Editing a nanobody against a bacterial acetyltransferase

The target was a bacterial acetyltransferase, possibly a single domain of it: MSEPTEMTTHDPVTVEDLALVIEELEQYRERLLNETVTTAQRAKLSKSKAMSNLEPILAQIDNQLQILRDQQANLSSTH

The starting nanobody, numbered sequentially like the target, was: EVQLVESGGGVVQPGGSLRLSCVASRIDVSNSIMAWYRQTPGNQRDWLATILLLGFTVYADSVKGRFTVSRDNAKNTVYLQMNSLRPEDTALYYCRDLLNGYWGQGTLVTVSS

In silico complex, binder last:
């Protein structure tokens, strides 16, 4: 036998693997939005300004969600 | 070829803490989605925590508040800080590159009661 044990294992990522992460990231996004609005209200800051500061962060989260959802869609494809 | 090497497992008493490390090669952990799983004999690997591209972290309900995932991009390493350990946390712990599907070899954590 020519080969020592390959230490790397490769199991295909499943739809369920990604679904768990997507669900938790969606919940994180919701909490972040709600906490930002609440904190701005308590500090008597403009809601509009607080949302403007949050907007780039939400866009980055939405990009990560899109990557995960695209990967799920690809797992459902057959070539 | 991608290689993920976990370390930091060992024997700890209930209520104790351990920090696991996952050192990656041939990928940058900052450019992937890195996750921790654990497995007991005869069972599927259970997802625990994920650190995303921009450092956002998400957790399974079973470990929220007790486990924290982090990374050190300069060392190309992902960590799992485990606090308030319980006997049911006894398992083989795996690091995974969730974008590409690679697994590490696992590191054993035993919480003796």

All structures and binding effects here came from computer predictions, not laboratory tests.

The first trial changed L to D at position 53, in the binder's CDR2 loop. The starting design had no reliable pose, so the leucine's contacts were unknown. Predicted binding improved. D53 formed a hydrogen bond with the target's Q64, suggesting that a polar side chain suited this spot. The variant became the template, the best design so far and the base for further edits.

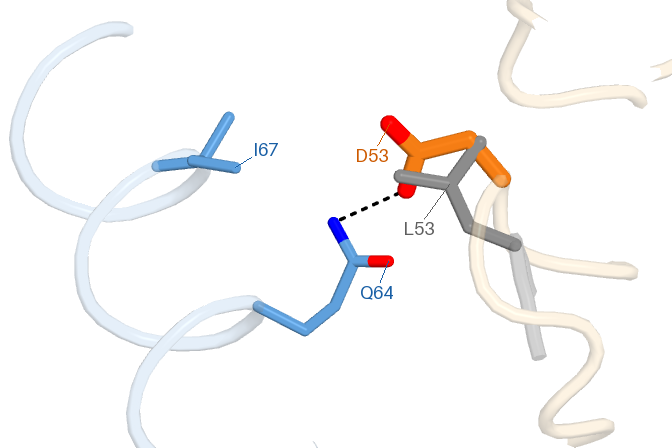
L to D at position 53 near the target's Q64 and I67, with the old side chain gray, the new one orange and target residues blue. Dashes in these pictures mark polar contacts in a single prediction; the text counts only contacts that most of the models share.

Next came L to I at position 52, where the leucine rested against the target's L25 and Q64. The computed outcome was strongly negative for binding, and the template kept its leucine. The variant could not be placed with confidence. Isoleucine branches closer to the backbone, which may have spoiled the fit.

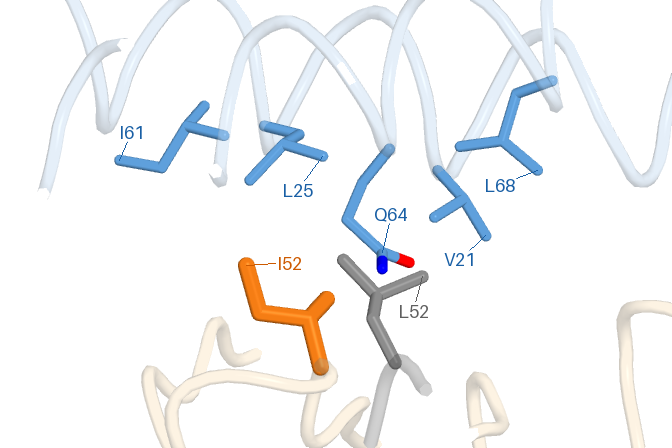
L to I at position 52, with the target's V21, L25, I61, Q64 and L68.

The third trial changed F to I at position 56, also in CDR2. The phenylalanine lay against the target's Y28, I57, Q60 and I61. This yielded a binder predicted to grip more firmly, and it became the template. I56 touched only Y28 and I61, so a compact hydrophobic group seemed to fit better than a broad ring. Elsewhere, binder Y37 gained a hydrogen bond to target D17 and binder L98 reached target V13, while contacts with the target's M7 and D11 were lost.

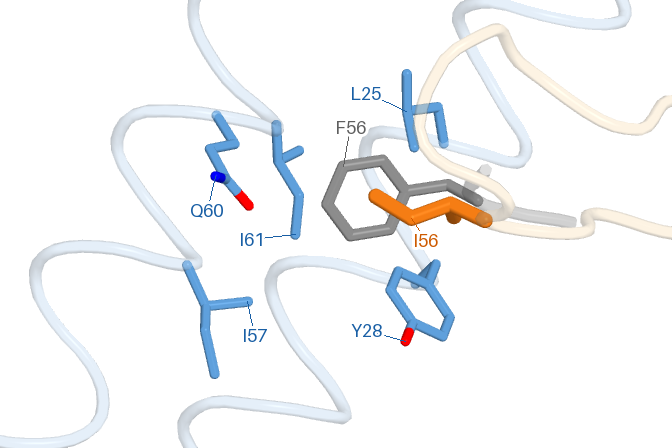
F to I at position 56, with the target's L25, Y28, I57, Q60 and I61.

The fourth trial combined I to W at position 33 in CDR1 with L to F at position 98 in CDR3. The isoleucine only grazed the target's Q64 and L68, and the leucine touched its V13. With both edits, modelled binding appeared enhanced, and both were carried forward. W33 lay against Q64, I67 and L68, while F98 spanned V13, D17, L18 and V21. The rings probably covered more hydrophobic surface, though their separate contributions were unclear.

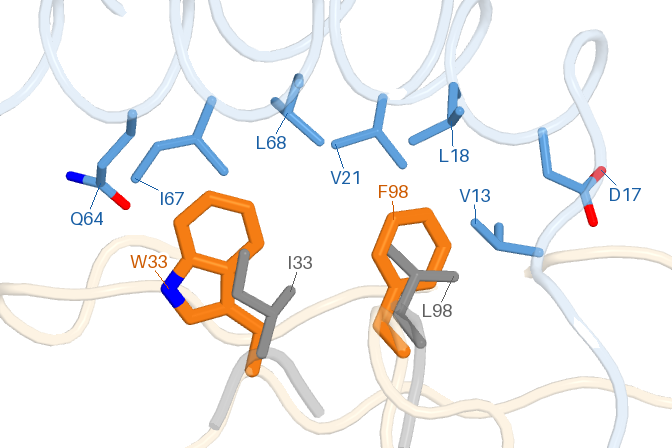
I to W at position 33 and L to F at position 98, with the target's V13, D17, L18, V21, Q64, I67 and L68.

Two CDR3 edits followed: R to M at position 96 and Y to R at position 102. The arginine had a salt bridge with the target's D11, hydrogen bonds to the backbone of D11 and P12, and contact with V13. The tyrosine leaned on target H10. Afterward, the binder was expected to hold on more tightly, and both edits joined the template. M96 kept only the V13 contact, and R102 still met H10. Binder R45 now formed a salt bridge with D11, and the backbone of binder L99 bonded to target Q71. This rearrangement may have helped, but neither edit could be credited alone.

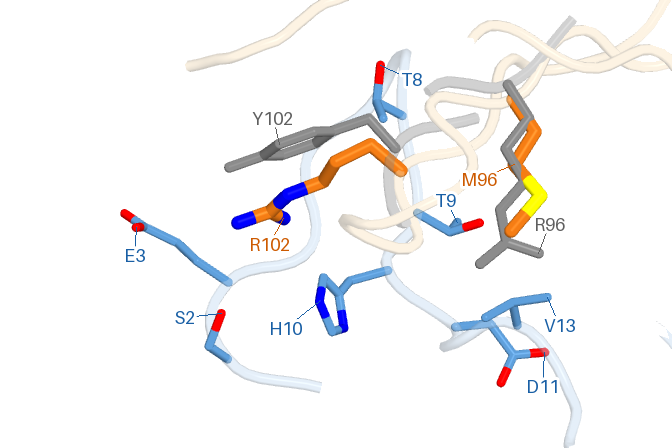
R to M at position 96 and Y to R at position 102, with the target's T8, T9, H10, D11 and V13.

The sixth trial changed D back to L at position 53. By now the aspartate nestled against the target's Q64 and hydrogen-bonded to it through the backbone. In predicted binding, the advantage went to the template, so D53 stayed. Leucine made the same contacts, which left the difference unexplained, although the result agreed with the first trial.

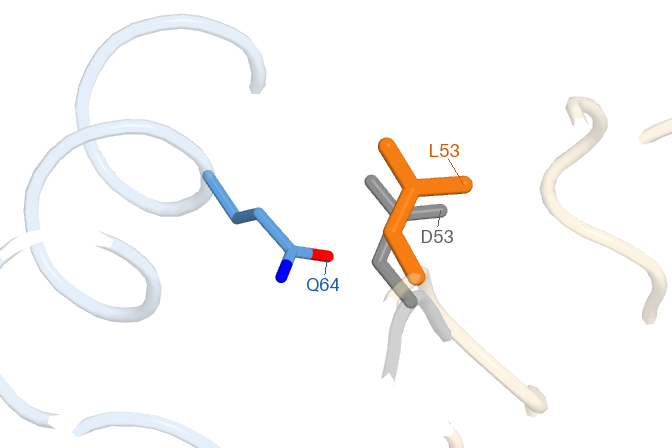
D to L at position 53, with the target's Q64.

Then came I to M at position 56, where isoleucine touched the target's Y28 and I61. Binding probably deteriorated, according to the prediction, and the edit was dropped. M56 retained I61 but lost Y28. A flexible, unbranched chain may have filled the space between them less well.

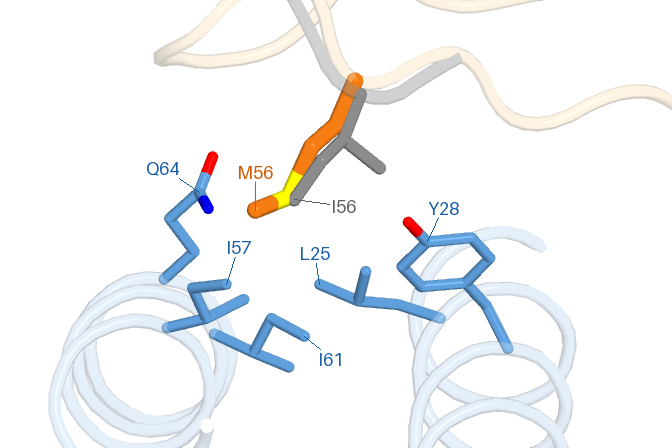
I to M at position 56, with the target's L25, Y28, I57, I61 and Q64.

The eighth trial paired L to I at position 52 with I to T at position 56. The old residues touched the target's L25 and its Y28 and I61, respectively. The computed effect on binding was sharply negative, and neither edit was kept. I52 only brushed L25 and Q64, and T56 lost I61. Binder W33 and D53 made new hydrogen bonds to Q64, but these apparently could not replace hydrophobic contact. The earlier result at position 52 left threonine's share uncertain.

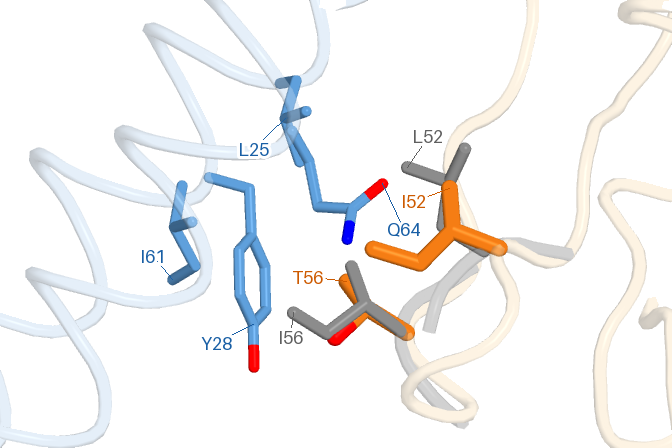
L to I at position 52 and I to T at position 56, with the target's L25, Y28, I61 and Q64.

The ninth trial changed V to F at position 58 in CDR2 and F to L at position 98. The valine sat against the target's E24 and L25, and the phenylalanine against its V13, L18 and V21. The pair yielded a binder predicted to grip far less firmly, so the template stood. No dependable pose emerged. Crowding at 58 or a gap at 98 could have been responsible.

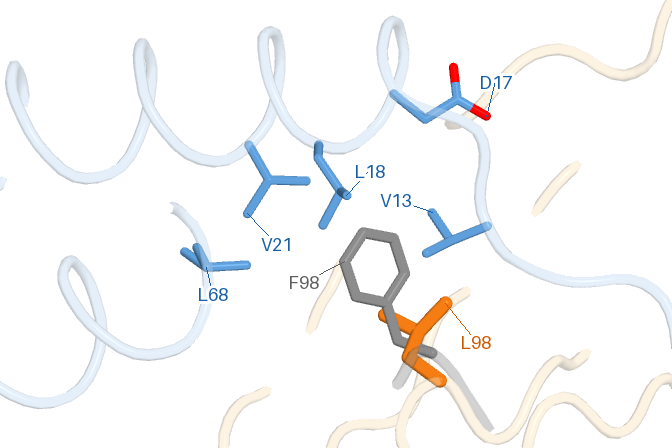
F to L at position 98, overlaid on the template's pose, with the target's V13, D17, L18, V21 and L68.

Next was I to R at position 56, again replacing the residue that met the target's Y28 and I61. With arginine present, modelled binding appeared greatly diminished, and I56 stayed. The variant had no trustworthy placement. A long, charged side chain was probably a poor match for this hydrophobic patch.

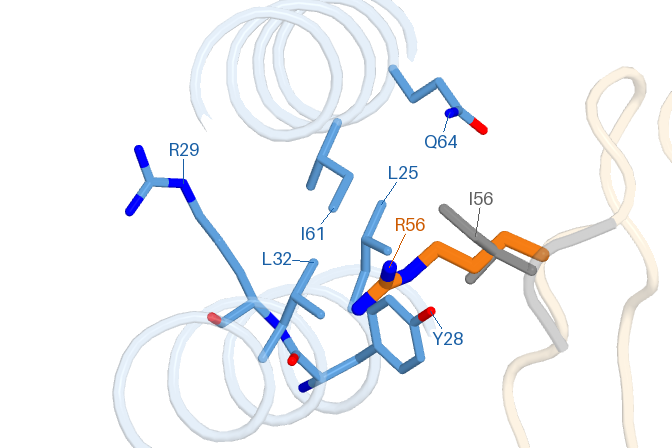
I to R at position 56, overlaid on the template's pose, with the target's L25, Y28, R29, L32, I61 and Q64.

The eleventh trial made F to L at position 98 on its own, removing the ring that touched the target's V13, L18 and V21. After this edit, the binder was expected to hold on much more loosely, and F98 was retained. Again the pose was uncertain. Leucine was probably too small to span the patch, and this edit alone could account for the ninth trial's result.

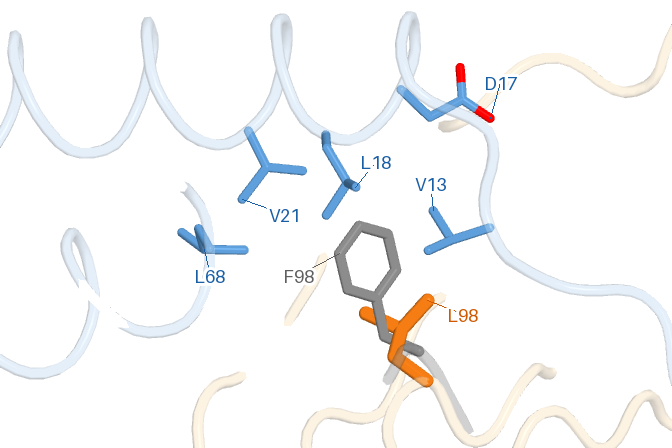
F to L at position 98, overlaid on the template's pose, with the target's V13, D17, L18, V21 and L68.

The twelfth trial changed G to A at position 101 and R to T at position 102. The glycine shared a backbone-to-backbone hydrogen bond with the target's D11, and the arginine touched its H10. Predicted binding favored the template by a wide margin, so both edits were discarded. The pose shifted, leaving the new residues only skimming the target's T9 to P12 stretch. The D11 bond disappeared, as did the contact between binder L52 and target L25. The loop may have needed glycine's flexibility, though the edits were not separated.

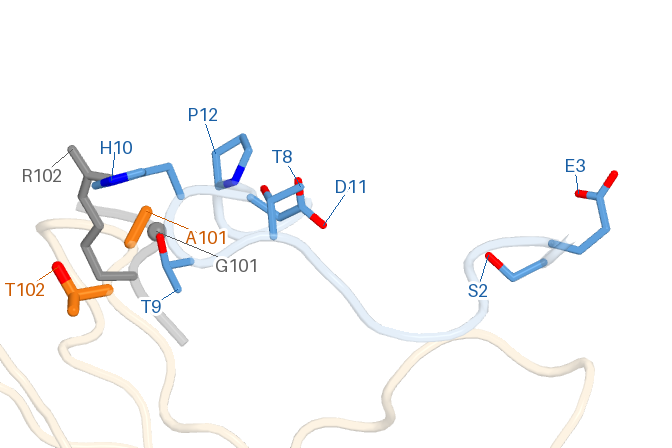
G to A at position 101 and R to T at position 102, with the target's T8, T9, H10, D11 and P12.

Then came N to Y at position 100 in CDR3, whose backbone hydrogen-bonded to the target's H10. The prediction was that binding remained about the same, and the template was unchanged. Y100 kept the bond, probably because it did not depend on the side chain.

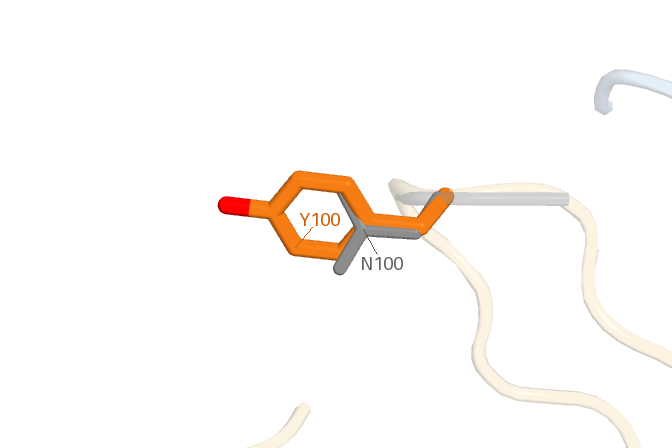
N to Y at position 100, with no target residue close enough to be drawn.

The fourteenth trial put I to W at position 56, opposite the target's Y28 and I61. Against the template, the computed outcome was strongly negative, and the edit was set aside. W56 added contacts with target I57 and Q60, as phenylalanine once had, while binder D53 traded its backbone bond and close fit with target Q64 for a different hydrogen bond. The bulky ring may have nudged CDR2 out of place despite touching more residues.

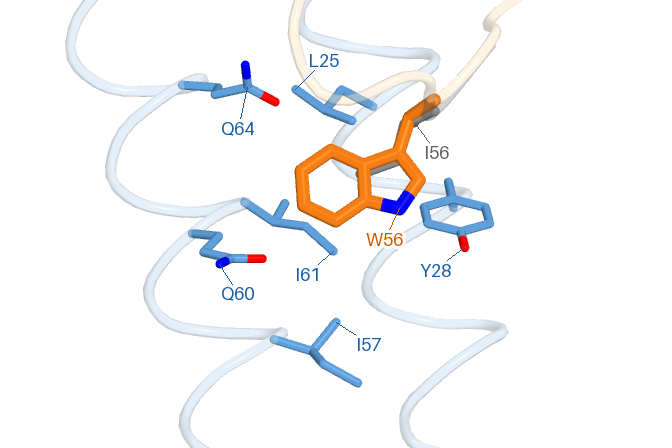
I to W at position 56, with the target's L25, Y28, I57, Q60, I61 and Q64.

The fifteenth trial combined Y to L at position 59 in CDR2 with F to W at position 98. The tyrosine hardly reached the target's E24, while the phenylalanine covered its V13, L18 and V21. This gave a binder with a much weaker predicted grip, and neither edit was adopted. L59 remained peripheral, and W98 additionally reached target D17 and L68. However, binder L99 and G101 lost their backbone bonds to target Q71 and D11. An oversized ring may have displaced CDR3, though an effect from position 59 could not be excluded.

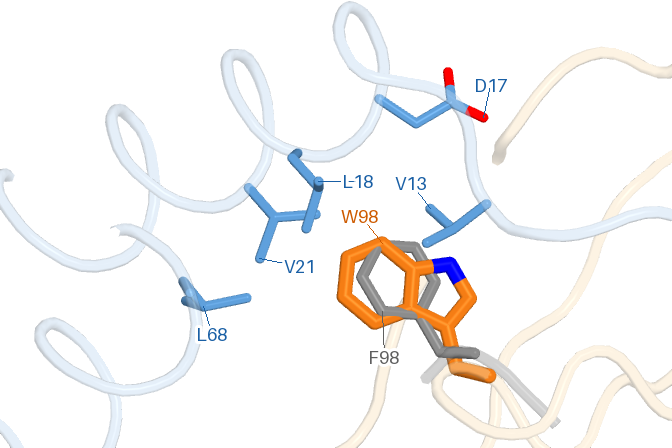
F to W at position 98, with the target's V13, D17, L18, V21 and L68.

Next came L to G at position 54 in CDR2 and R to M at position 102, replacing residues that touched the target's Q60 and H10, respectively. With both edits, modelled binding appeared much reduced, and the template stayed. The variant found no convincing pose. Glycine may have cost contact and loosened CDR2, or the lost charge at 102 may have mattered.

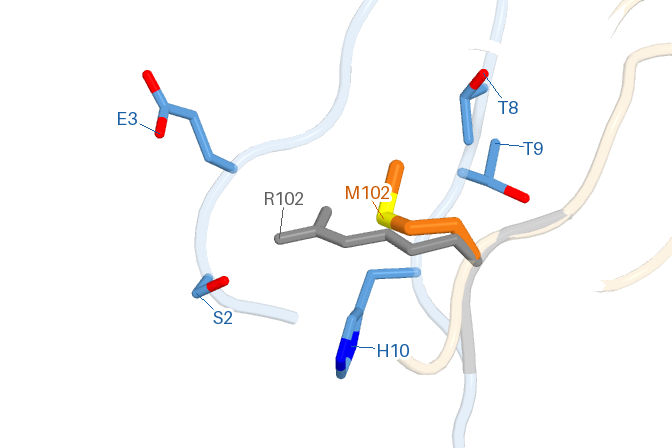
R to M at position 102, overlaid on the template's pose, with the target's S2, E3, T8, T9 and H10.

The seventeenth trial changed Y to H at position 59, which just grazed the target's E24. Afterward, the binder was expected to hold on about as tightly as the template, which kept Y59. Histidine made the same marginal contact, suggesting that this side chain contributed little.

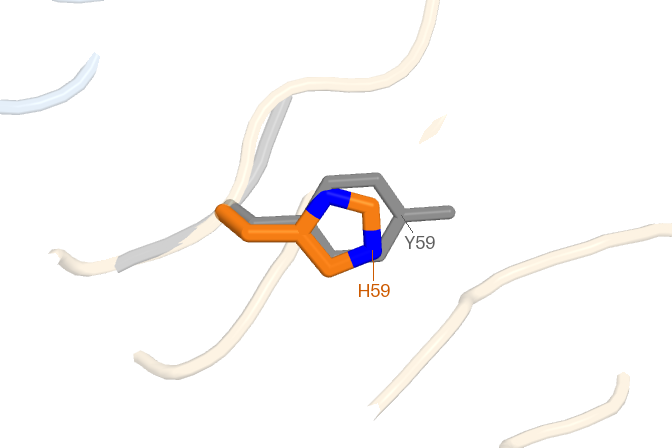
Y to H at position 59, with no target residue close enough to be drawn.

The best design overall was the template from the fifth trial, carrying W33, D53, I56, M96, F98 and R102. It had a confidently modelled interface and far better predicted binding than the start: EVQLVESGGGVVQPGGSLRLSCVASRIDVSNSWMAWYRQTPGNQRDWLATILDLGITVYADSVKGRFTVSRDNAKNTVYLQMNSLRPEDTALYYCMDFLNGRWGQGTLVTVSS

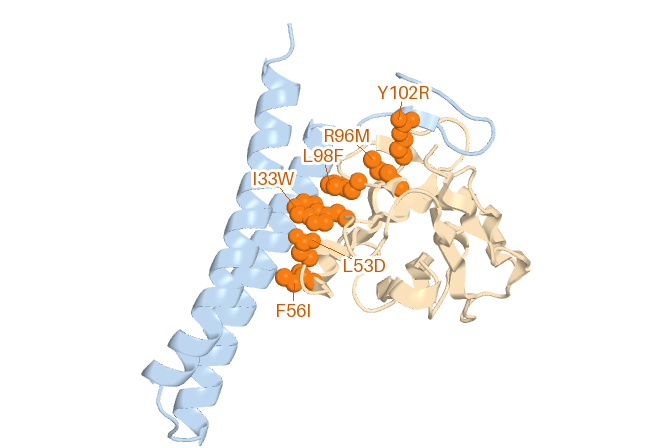
The whole final complex, with the target pale blue, the binder pale orange and side chains that differ from the start as orange spheres.

Against this target, the predictions favored hydrophobic side chains of the right size on its helices. On the binder, that meant phenylalanine at 98 for the target's V13, L18 and V21, isoleucine at 56 for its Y28 and I61, and leucine at 52 for its L25. Aspartate was preferred over leucine at 53, beside target Q64. Binder W33 covered target Q64, I67 and L68, but, like M96 and R102, it was never tested alone.

The binder's framework also carried the modelled interface. W47 lay along the target's D17 to E24 stretch, Y37 hydrogen-bonded to D17, and R45 and K64 formed salt bridges with target D11 and E24. The backbone of binder residues 100, 101 and 103 bonded to the target's T9 to D11 strand, so the predictions favored preserving that loop's shape, with some side-chain freedom at 100 and at the peripheral position 59. They argued against isoleucine at 52, leucine and possibly tryptophan at 98, and bulky, flexible or charged residues at 56.